# Tuning a nanobody against a ribosomal subunit interface protein

The target was the ribosomal subunit interface protein from Katanobacteria, possibly just one domain of it.

Target sequence: MPLQVTSDNMEVTPSMKALAEDKLSKILNKLTDTPGDLINTRVVLNKGDGEGTFDTKIELSIAGKMIVGEDTDFTLESSLIKAVEDALRQYEKMKSKRTKEEWEGRRKMKMLELT

Starting nanobody, numbered sequentially along the chain: QVQLVQSGGGLVQAGGSLRLSCAASVRSFTLLSMGWYRQAPGKQRELVADIFEGGSTVYADSGKGRFTISRDNAKNTVYLQMNRLKPEDTAVYYCHAEVWGDIPERAWGQGTQVTVSS

The predicted pose of the binder on its target:
């Protein structure tokens, strides 16, 4: 699964790529019940607007759905970790919503009047 | 803008140890990481180890398990402890910093020779 690491306002160095790969690999293994096909991952590492801050954005494409996790902190490492955690939270919310819709679909005869 | 001053290095027998030091001129930062690259004769400069401001470390495979990078934030200094040195570790070692100020830049130390005799 390719991991793309980019920046809009700074050079992406070998060390930064290595850091992103390390932090993402352990968590990406948790994100899908389906082996890695249809998952595309893009990481954007930026110098933040606040003095001494870093912005990390993580874009995950999973089965045609886009999840964007992002956060800001005073170190690149922390902004990256927090952005990964944000992406995970959004994935779990998406997964929970799908389960709810499956239950509601089974009982739809009574719910037709609500559409 | 950031100046890096190295110390350490020299000649050591195979199996020996050396400790390299690198002090940064300023702490007031957007300093992202500090670490070490090396260049052997006829080869390209390659990453050895880096330590990020948040404490994470990365190592090249060639020194993994034998080299340890650490940082003294009070002194703006990083250290590379090199154990079980091999003749293949012979190179000029350069301190390296990645800086994220108004102008993103990489800073380099002057270089120090490490020679490992068999």
């Amino acid at each position: 699964m390719p991991l793309q690491v980019t920046s809009d306002n700074m050079e992406v160095t070998p060390s930064m790529k290595a850091l992103a790969e390390d932090k993402l690999s352990k968590i990406l293994n948790k994100l899908t019940d389906t082996p890695g096909d249809l998952i595309n991952t893009r990481v954007v590492l930026n110098k933040g607007d606040g003095e001494g801050t870093f912005d990390t954005k993580i874009e995950l494409s999973i089965a045609g759905k886009m999840i964007v996790g992002e956060d800001t902190d005073f170190t690149l490492e922390s902004s990256l970790i927090k952005a990964v955690e944000d992406a995970l939270r959004q994935y779990e919310k998406m997964k929970s919503k799908r389960t709810k819709e499956e239950w509601e679909g089974r009982r739809k005869m009574k719910m037709l009047e609500l559409t | 803008q950031v100046q890096l001053v190295q110390s350490g290095g020299g000649l050591v027998q195979a199996g020996g140890s050396l400790r390299l030091s690198c002090a940064a001129s300023v702490r007031s930062f957007t300093l992202l990481s500090m670490g070490w690259y090396r260049q052997a004769p006829g080869k390209q400069r390659e990453l050895v180890a880096d330590i990020f401001e948040g404490g994470s470390t990365v190592y090249a495979d060639s020194g993994k398990g034998r080299f340890t990078i650490s940082r003294d934030n009070a002194k703006n200094t990083v250290y590379l402890q090199m154990n079980r040195l091999k003749p293949e570790d012979t190179a000029v070692y350069y301190c390296h910093a990645e800086v994220w100020g108004d102008i993103p830049e990489r800073a380099w130390g002057q270089g120090t020779q490490v020679t490992v005799s068999s």

All structures and binding effects described here were predicted by computation, and none was measured.

## CDR2 and the target's K23 and E77

The first step was G55H+S56Y in the nanobody's CDR2 loop. G55 only grazed the target's E77, while S56 lay against E77 and hydrogen bonded to it and to the target's K23, with a backbone bond to E77 as well.

The predicted effect was negative, and the starting design remained the current lead. The variant could not be placed reliably on the target. Two bulky rings may have crowded the loop, but neither mutation could be blamed individually.

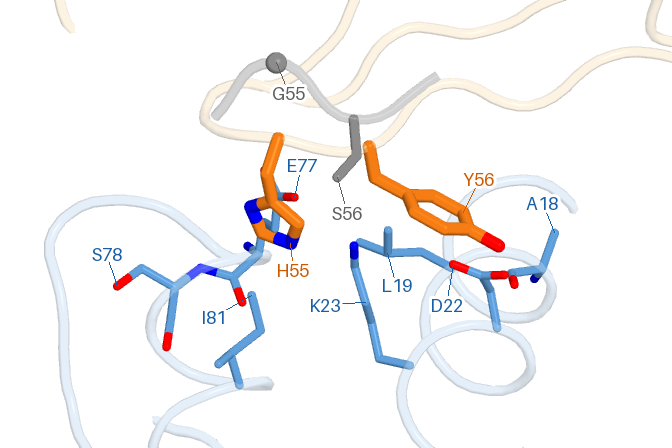
G55H+S56Y laid onto the earlier design's pose, with old side chains in gray, new ones in orange and target residues, including L19, K23 and E77, in blue. Here and below, any dashes link polar atoms that lie close in one sampled model; a bond that most other predictions lack is treated as absent in the text.

## CDR3 and the target's loop around E11

Next came P104Q, at a CDR3 proline that had no consistent contact with the target.

Predicted affinity increased greatly, and the variant became the current lead. Q104 rested against the target's E11 and hydrogen bonded to its backbone. Unlike proline, glutamine has an amide that can pair with the exposed backbone of a loop. Removing the rigid ring may also have let CDR3 settle more comfortably.

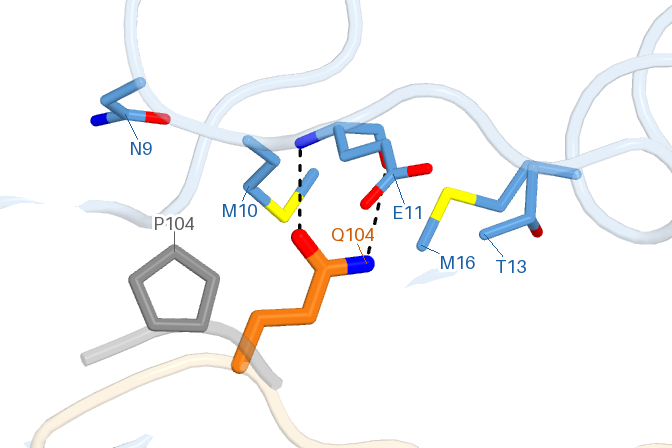
P104Q beside the target's N9, M10, E11, T13 and M16.

## CDR2 against the target's helices

G54D changed a nanobody glycine that made a backbone hydrogen bond to the target's E77.

This variant was a far poorer predicted binder and was dropped. No dependable binding arrangement emerged. Aspartate would bring a negative charge close to E77, so repulsion is a plausible cause, along with the loss of glycine's flexibility.

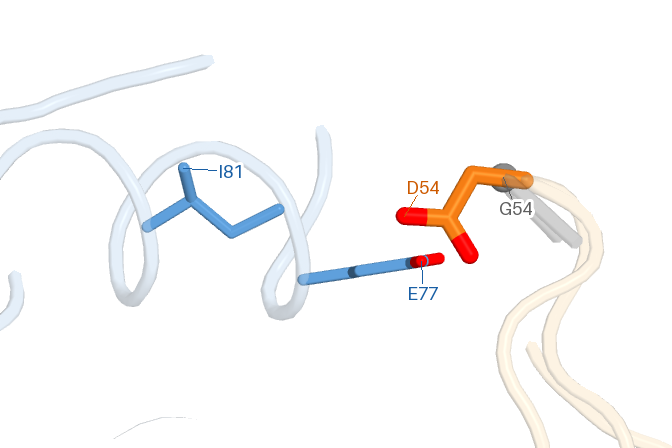
G54D laid onto the earlier design's pose, near the target's E77 and I81.

S56E replaced the serine that hydrogen bonded to the target's K23 and E77.

Predicted affinity decreased sharply, leaving the current lead in place. The variant's position on the target was uncertain. Glutamate could in principle pair with K23, but it is longer than serine and may have been repelled by E77.

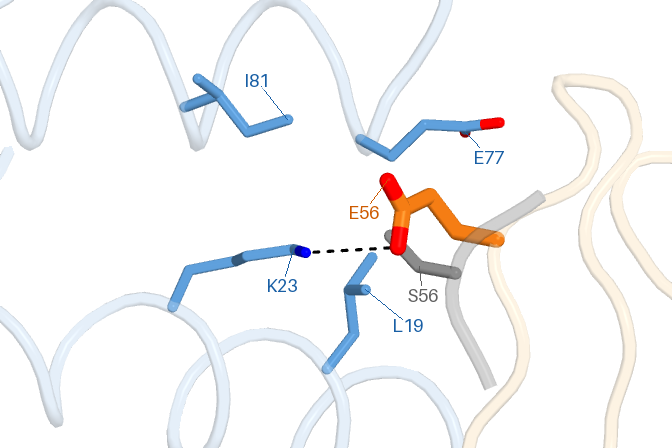
S56E with the target's L19, K23, E77 and I81.

S56K put the opposite charge in place of the same serine, beside the target's K23 and E77.

The predicted effect was again strongly negative, and the lysine was discarded. Its contacts could not be assigned with confidence. Together, the two steps suggested that this patch of mixed charge suits neither sign, since a side chain attracted to one neighbor risks repelling the other.

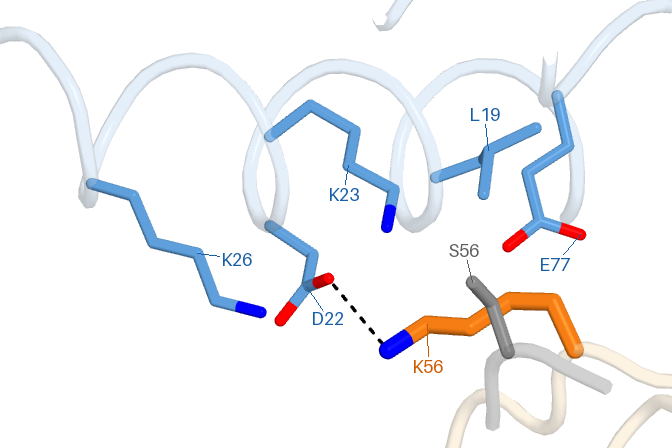
S56K with the target's L19, D22, K23, K26 and E77.

F52G removed a nanobody ring that lay against the target's S15 and L19.

The mutation was expected to hurt badly, so phenylalanine stayed. The variant had no well-defined placement. The ring probably supplied important nonpolar contact with this helix, which glycine has no side chain to replace.

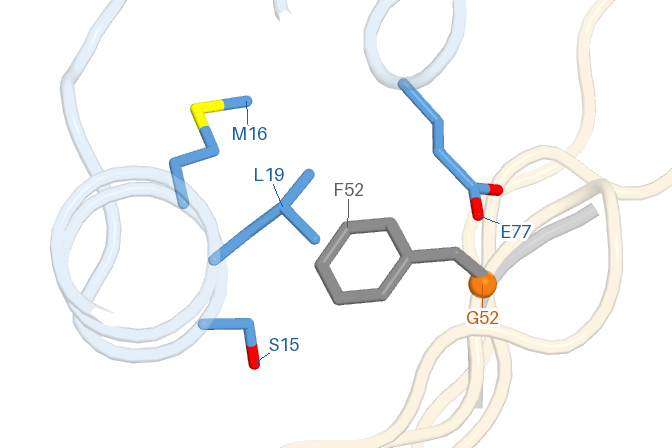
F52G laid onto the earlier design's pose, facing the target's S15, M16, L19 and E77.

## CDR1 and the base of CDR3

The next step was L32I+E98K. In the current lead, L32 only brushed the target's M16 and L76, while E98 touched and hydrogen bonded to the target's T13.

The pair made a much poorer predicted binder and was not kept. With no trustworthy model of the complex, contacts could not explain the loss or divide it between the mutations.

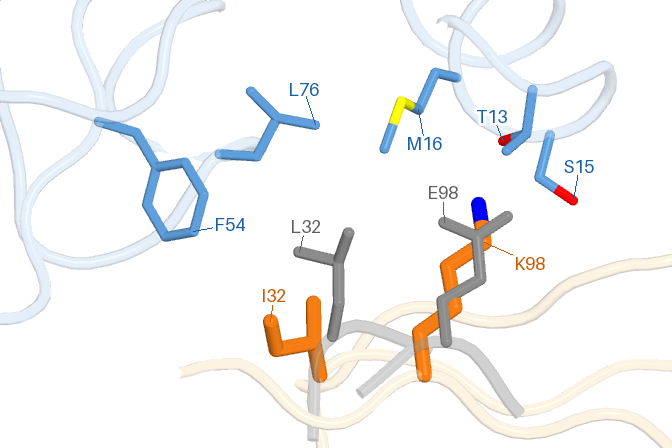
L32I+E98K laid onto the earlier design's pose, with the target's T13, S15, M16, F54 and L76.

L32I+E98Q changed the same loosely engaged leucine and the same glutamate bonded to the target's T13.

Predicted affinity increased, and both mutations joined P104Q in the current lead. I32 nestled against the target's F54 and L76. Q98 hydrogen bonded to the target's T13 and S15 and touched T13 and M16, while the nanobody's framework residue L47 gained contact with S15.

Since both variants carried I32, the gap between them came from position 98. A neutral amide can both donate and accept hydrogen bonds, which probably suited these hydroxyls better than a long, charged lysine did. Whether L32I helped on its own was not tested.

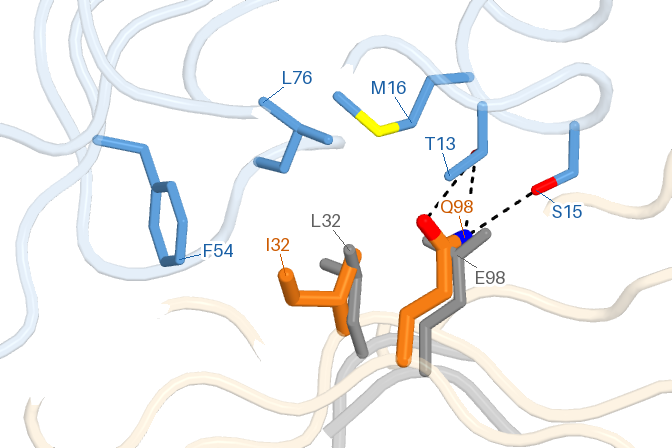
L32I+E98Q with the target's T13, S15, M16, F54 and L76.

## The CDR2 turn and the contact with the target's S15

G54K returned to the glycine that made a backbone hydrogen bond to the target's E77.

The predicted effect was negative, and glycine was retained. K54 kept the bond and leaned on E77, but the nanobody shifted. Its I32 lost the target's L76, and its L47 lost the target's P14 and S15. Its E53 gained contact with the target's T75 and a backbone bond to E77, at the price of bringing like charges together. The rearrangement seems to have outweighed any attraction between lysine and E77.

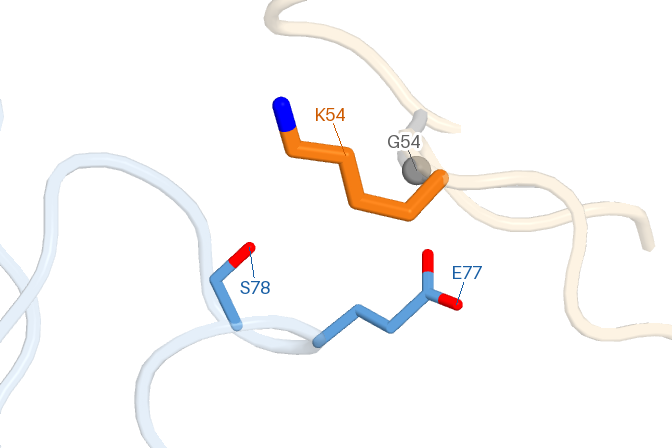
G54K next to the target's E77 and S78.

D50T altered a CDR2 aspartate that sat against the target's S15 and hydrogen bonded to it.

The result was a poorer predicted binder, so the current lead stood. T50 preserved both interactions, and the nanobody's Y37 gained a hydrogen bond to S15 as its L47 lost touch with that serine. These contacts did not clearly explain the decline, though a carboxylate may accept the serine's hydrogen bond more strongly than a hydroxyl does.

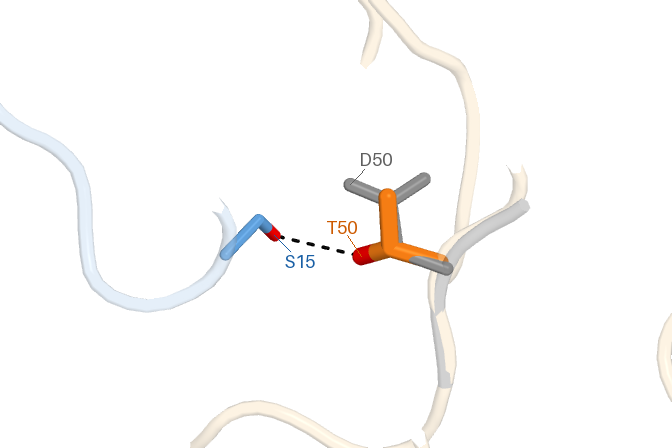
D50T beside the target's S15.

## W100 in CDR3, paired with CDR2

G54A+W100I combined mutations in two loops. G54 had its backbone bond to the target's E77, and W100 lay across the target's M10, K47 and F54.

Predicted affinity was essentially unchanged, and neither mutation was adopted. A54 kept the bond and also touched E77, while I100 reached the same residues as tryptophan had. A methyl group at 54 and a smaller hydrophobic residue at 100 may each have been tolerated, or their effects may have cancelled.

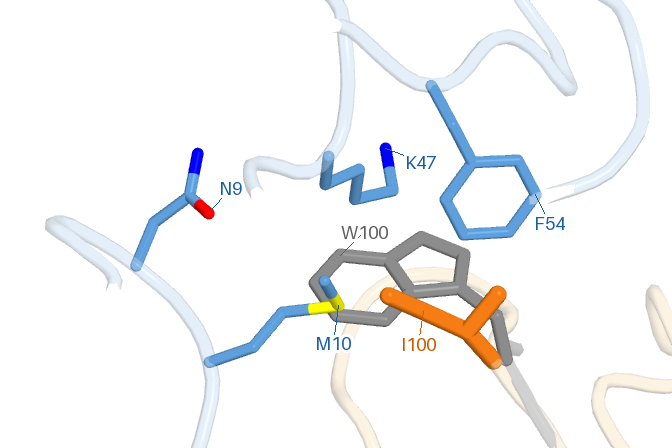
W100I with the target's N9, M10, K47 and F54.

S56Y+W100Q replaced the serine bonded to the target's K23 and E77, along with the tryptophan covering the target's M10, K47 and F54.

The predicted effect was roughly neutral, so the current lead carried on. Y56 lay along the target's L19, D22 and K23 without serine's hydrogen bonds. Q100 contacted the target's K47, G52 and F54 and bonded to the backbone of G52 and T53, but no longer reached M10. The nanobody's I32 also lost the target's L76, and its L47 lost P14 and S15. Gains and losses apparently balanced.

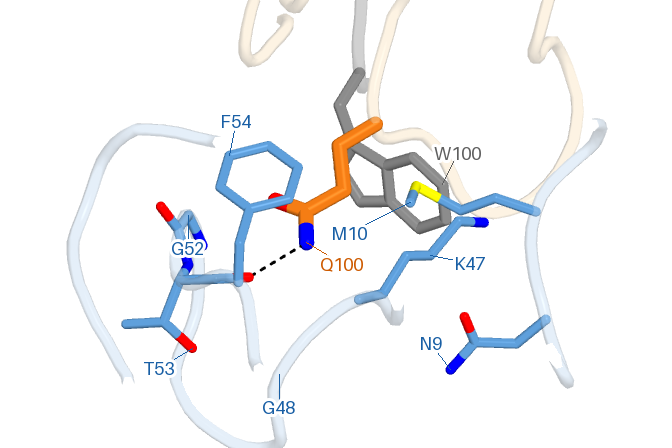
W100Q among target residues including M10, K47, G52, T53 and F54.

## The tip of CDR2

G55A added a methyl group to a nanobody glycine that now made a backbone hydrogen bond to the target's E77.

It was expected to hurt binding and was left out. The bond survived, and the nanobody's E53 gained contact with the target's T75, so the contacts offered no clear reason. The turn may favor a backbone shape that glycine adopts more easily.

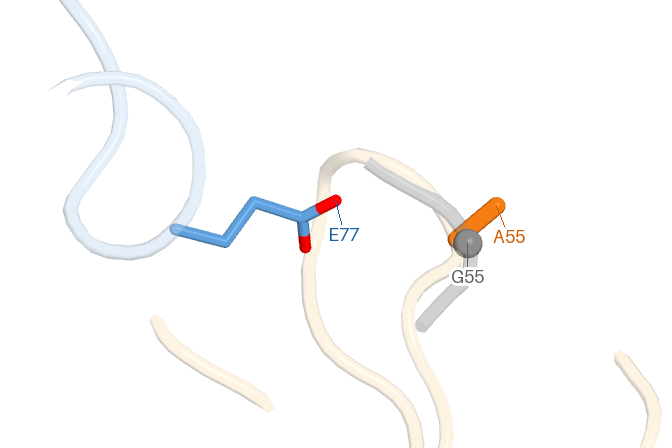
G55A beside the target's E77.

S56Y was then made alone, again replacing the serine that hydrogen bonded to the target's K23 and E77.

This was a better predicted binder and became the current lead. Y56 spread over the target's L19, D22, K23 and E77, hydrogen bonded to D22 and kept the backbone bond to E77. Elsewhere, the nanobody's I32, L47 and V58 lost contact with the target's L76, S15 and L19, respectively.

Tyrosine probably suited the patch because its uncharged ring can cover leucine and the carbon stems of charged residues while its hydroxyl finds a polar partner. In hindsight, W100Q appeared to have cancelled this benefit. G55H may have masked it in the first step, although that design also differed elsewhere.

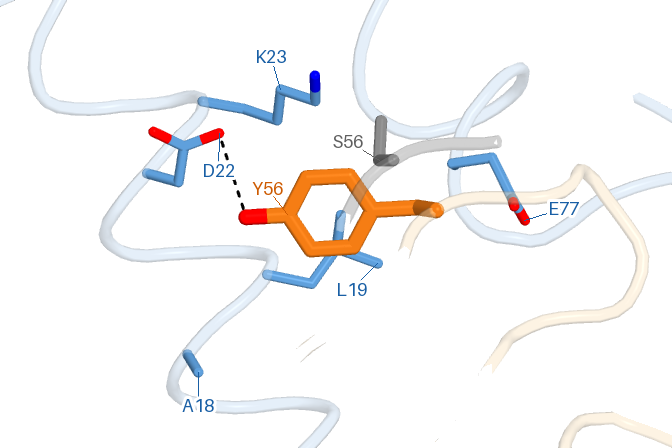
S56Y with the target's A18, L19, D22, K23 and E77.

G54V put a branched side chain on the glycine whose backbone bonded to the target's E77.

Predicted affinity decreased, and the mutation was set aside. V54 touched the target's T75 and E77 but gave up the backbone bond, as did its neighbor G55. The nanobody's F52 also lost the target's L76, and its Y56 lost K23. Branching so close to the backbone likely distorted the turn.

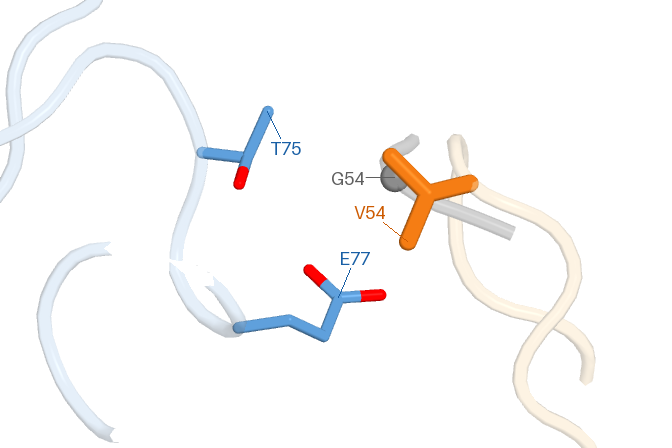
G54V near the target's T75 and E77.

## CDR1 and the target's loop around E51

T30I+G54V changed a CDR1 threonine resting on the target's E51, together with the glycine bonded to the target's E77.

The predicted effect was negative, and the pair was not carried forward. I30 contacted the target's E51 and G52, and V54 again met T75 and E77. Nanobody positions 54, 55 and 56 all lost their backbone bonds to E77, which suggested the same trouble seen with valine alone.

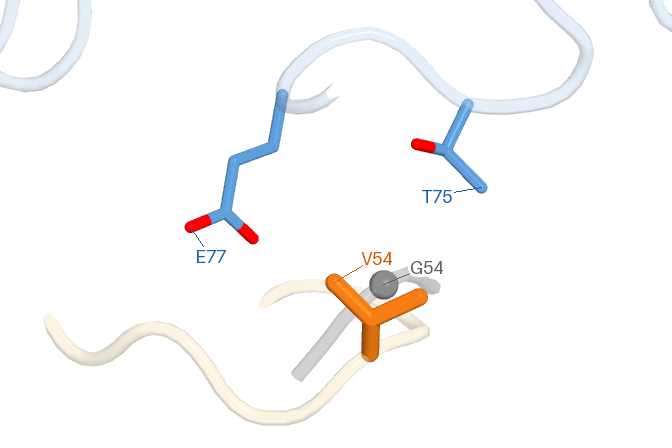
G54V from the T30I+G54V variant, with the target's T75 and E77.

T30I alone replaced that threonine against the target's E51.

Predicted affinity stayed about level, and the current lead kept threonine. I30 again reached the target's G52 as well as E51, but extra nonpolar surface probably had little to gain against this polar loop. The result also pointed to G54V as the source of the previous loss.

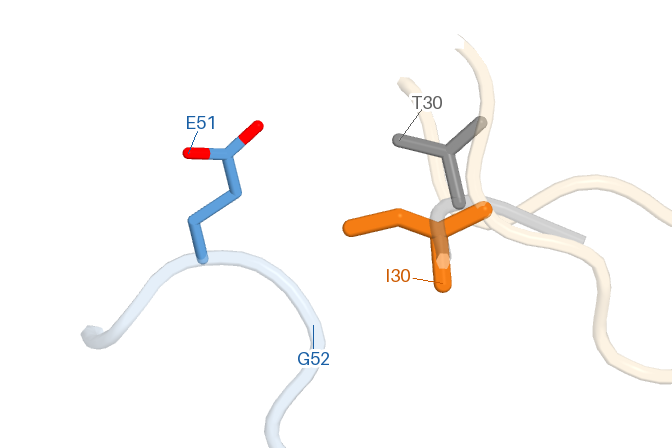
T30I beside the target's E51 and G52.

## The whole interface

The best design overall carried L32I+S56Y+E98Q+P104Q. It was a far better predicted binder than the start, with a confidently modelled interface.

Final sequence: QVQLVQSGGGLVQAGGSLRLSCAASVRSFTLISMGWYRQAPGKQRELVADIFEGGYTVYADSGKGRFTISRDNAKNTVYLQMNRLKPEDTAVYYCHAQVWGDIQERAWGQGTQVTVSS

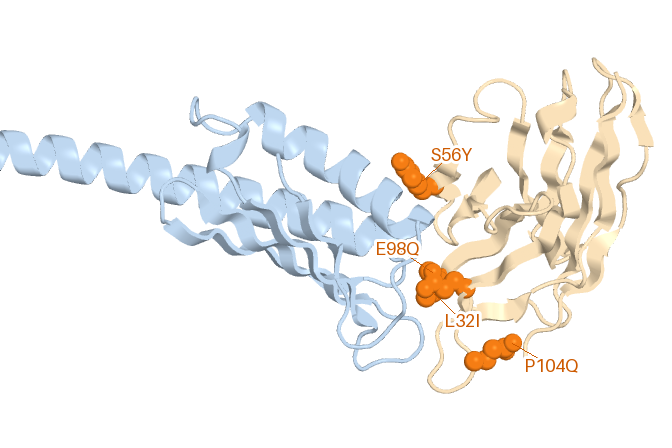
The final complex, with the target in pale blue, the nanobody in pale orange and the side chains changed by L32I+S56Y+E98Q+P104Q as orange spheres.

The predictions favored aromatic residues against the target's helices. The nanobody's F52 covered the target's S15, M16, L19, L76 and E77, and its Y56 extended that coverage to D22 and K23. Beside them, aspartate at 50 was preferred over threonine as a partner for the target's S15, and glycines at 54 and 55 held E77 through backbone hydrogen bonds.

In CDR3, the predictions favored glutamine at 104, and at 98 together with an I32 that met the target's F54. Contacts here moved as the design changed. In the final model Q104 had no steady contact, while the nanobody's Q98, E105 and R106 engaged the target's E11, so the benefit of P104Q may lie partly in loop shape. Position 100 seemed best served by a hydrophobic side chain against the target's K47 and F54, with the nanobody's G101 and D102 adding a backbone bond and a salt bridge to K47.

The changes to avoid, according to these predictions, were removing the ring at nanobody position 52, placing either charge at 54 or 56, putting lysine at 98, and crowding the CDR2 turn with valine at 54 or even alanine at 55.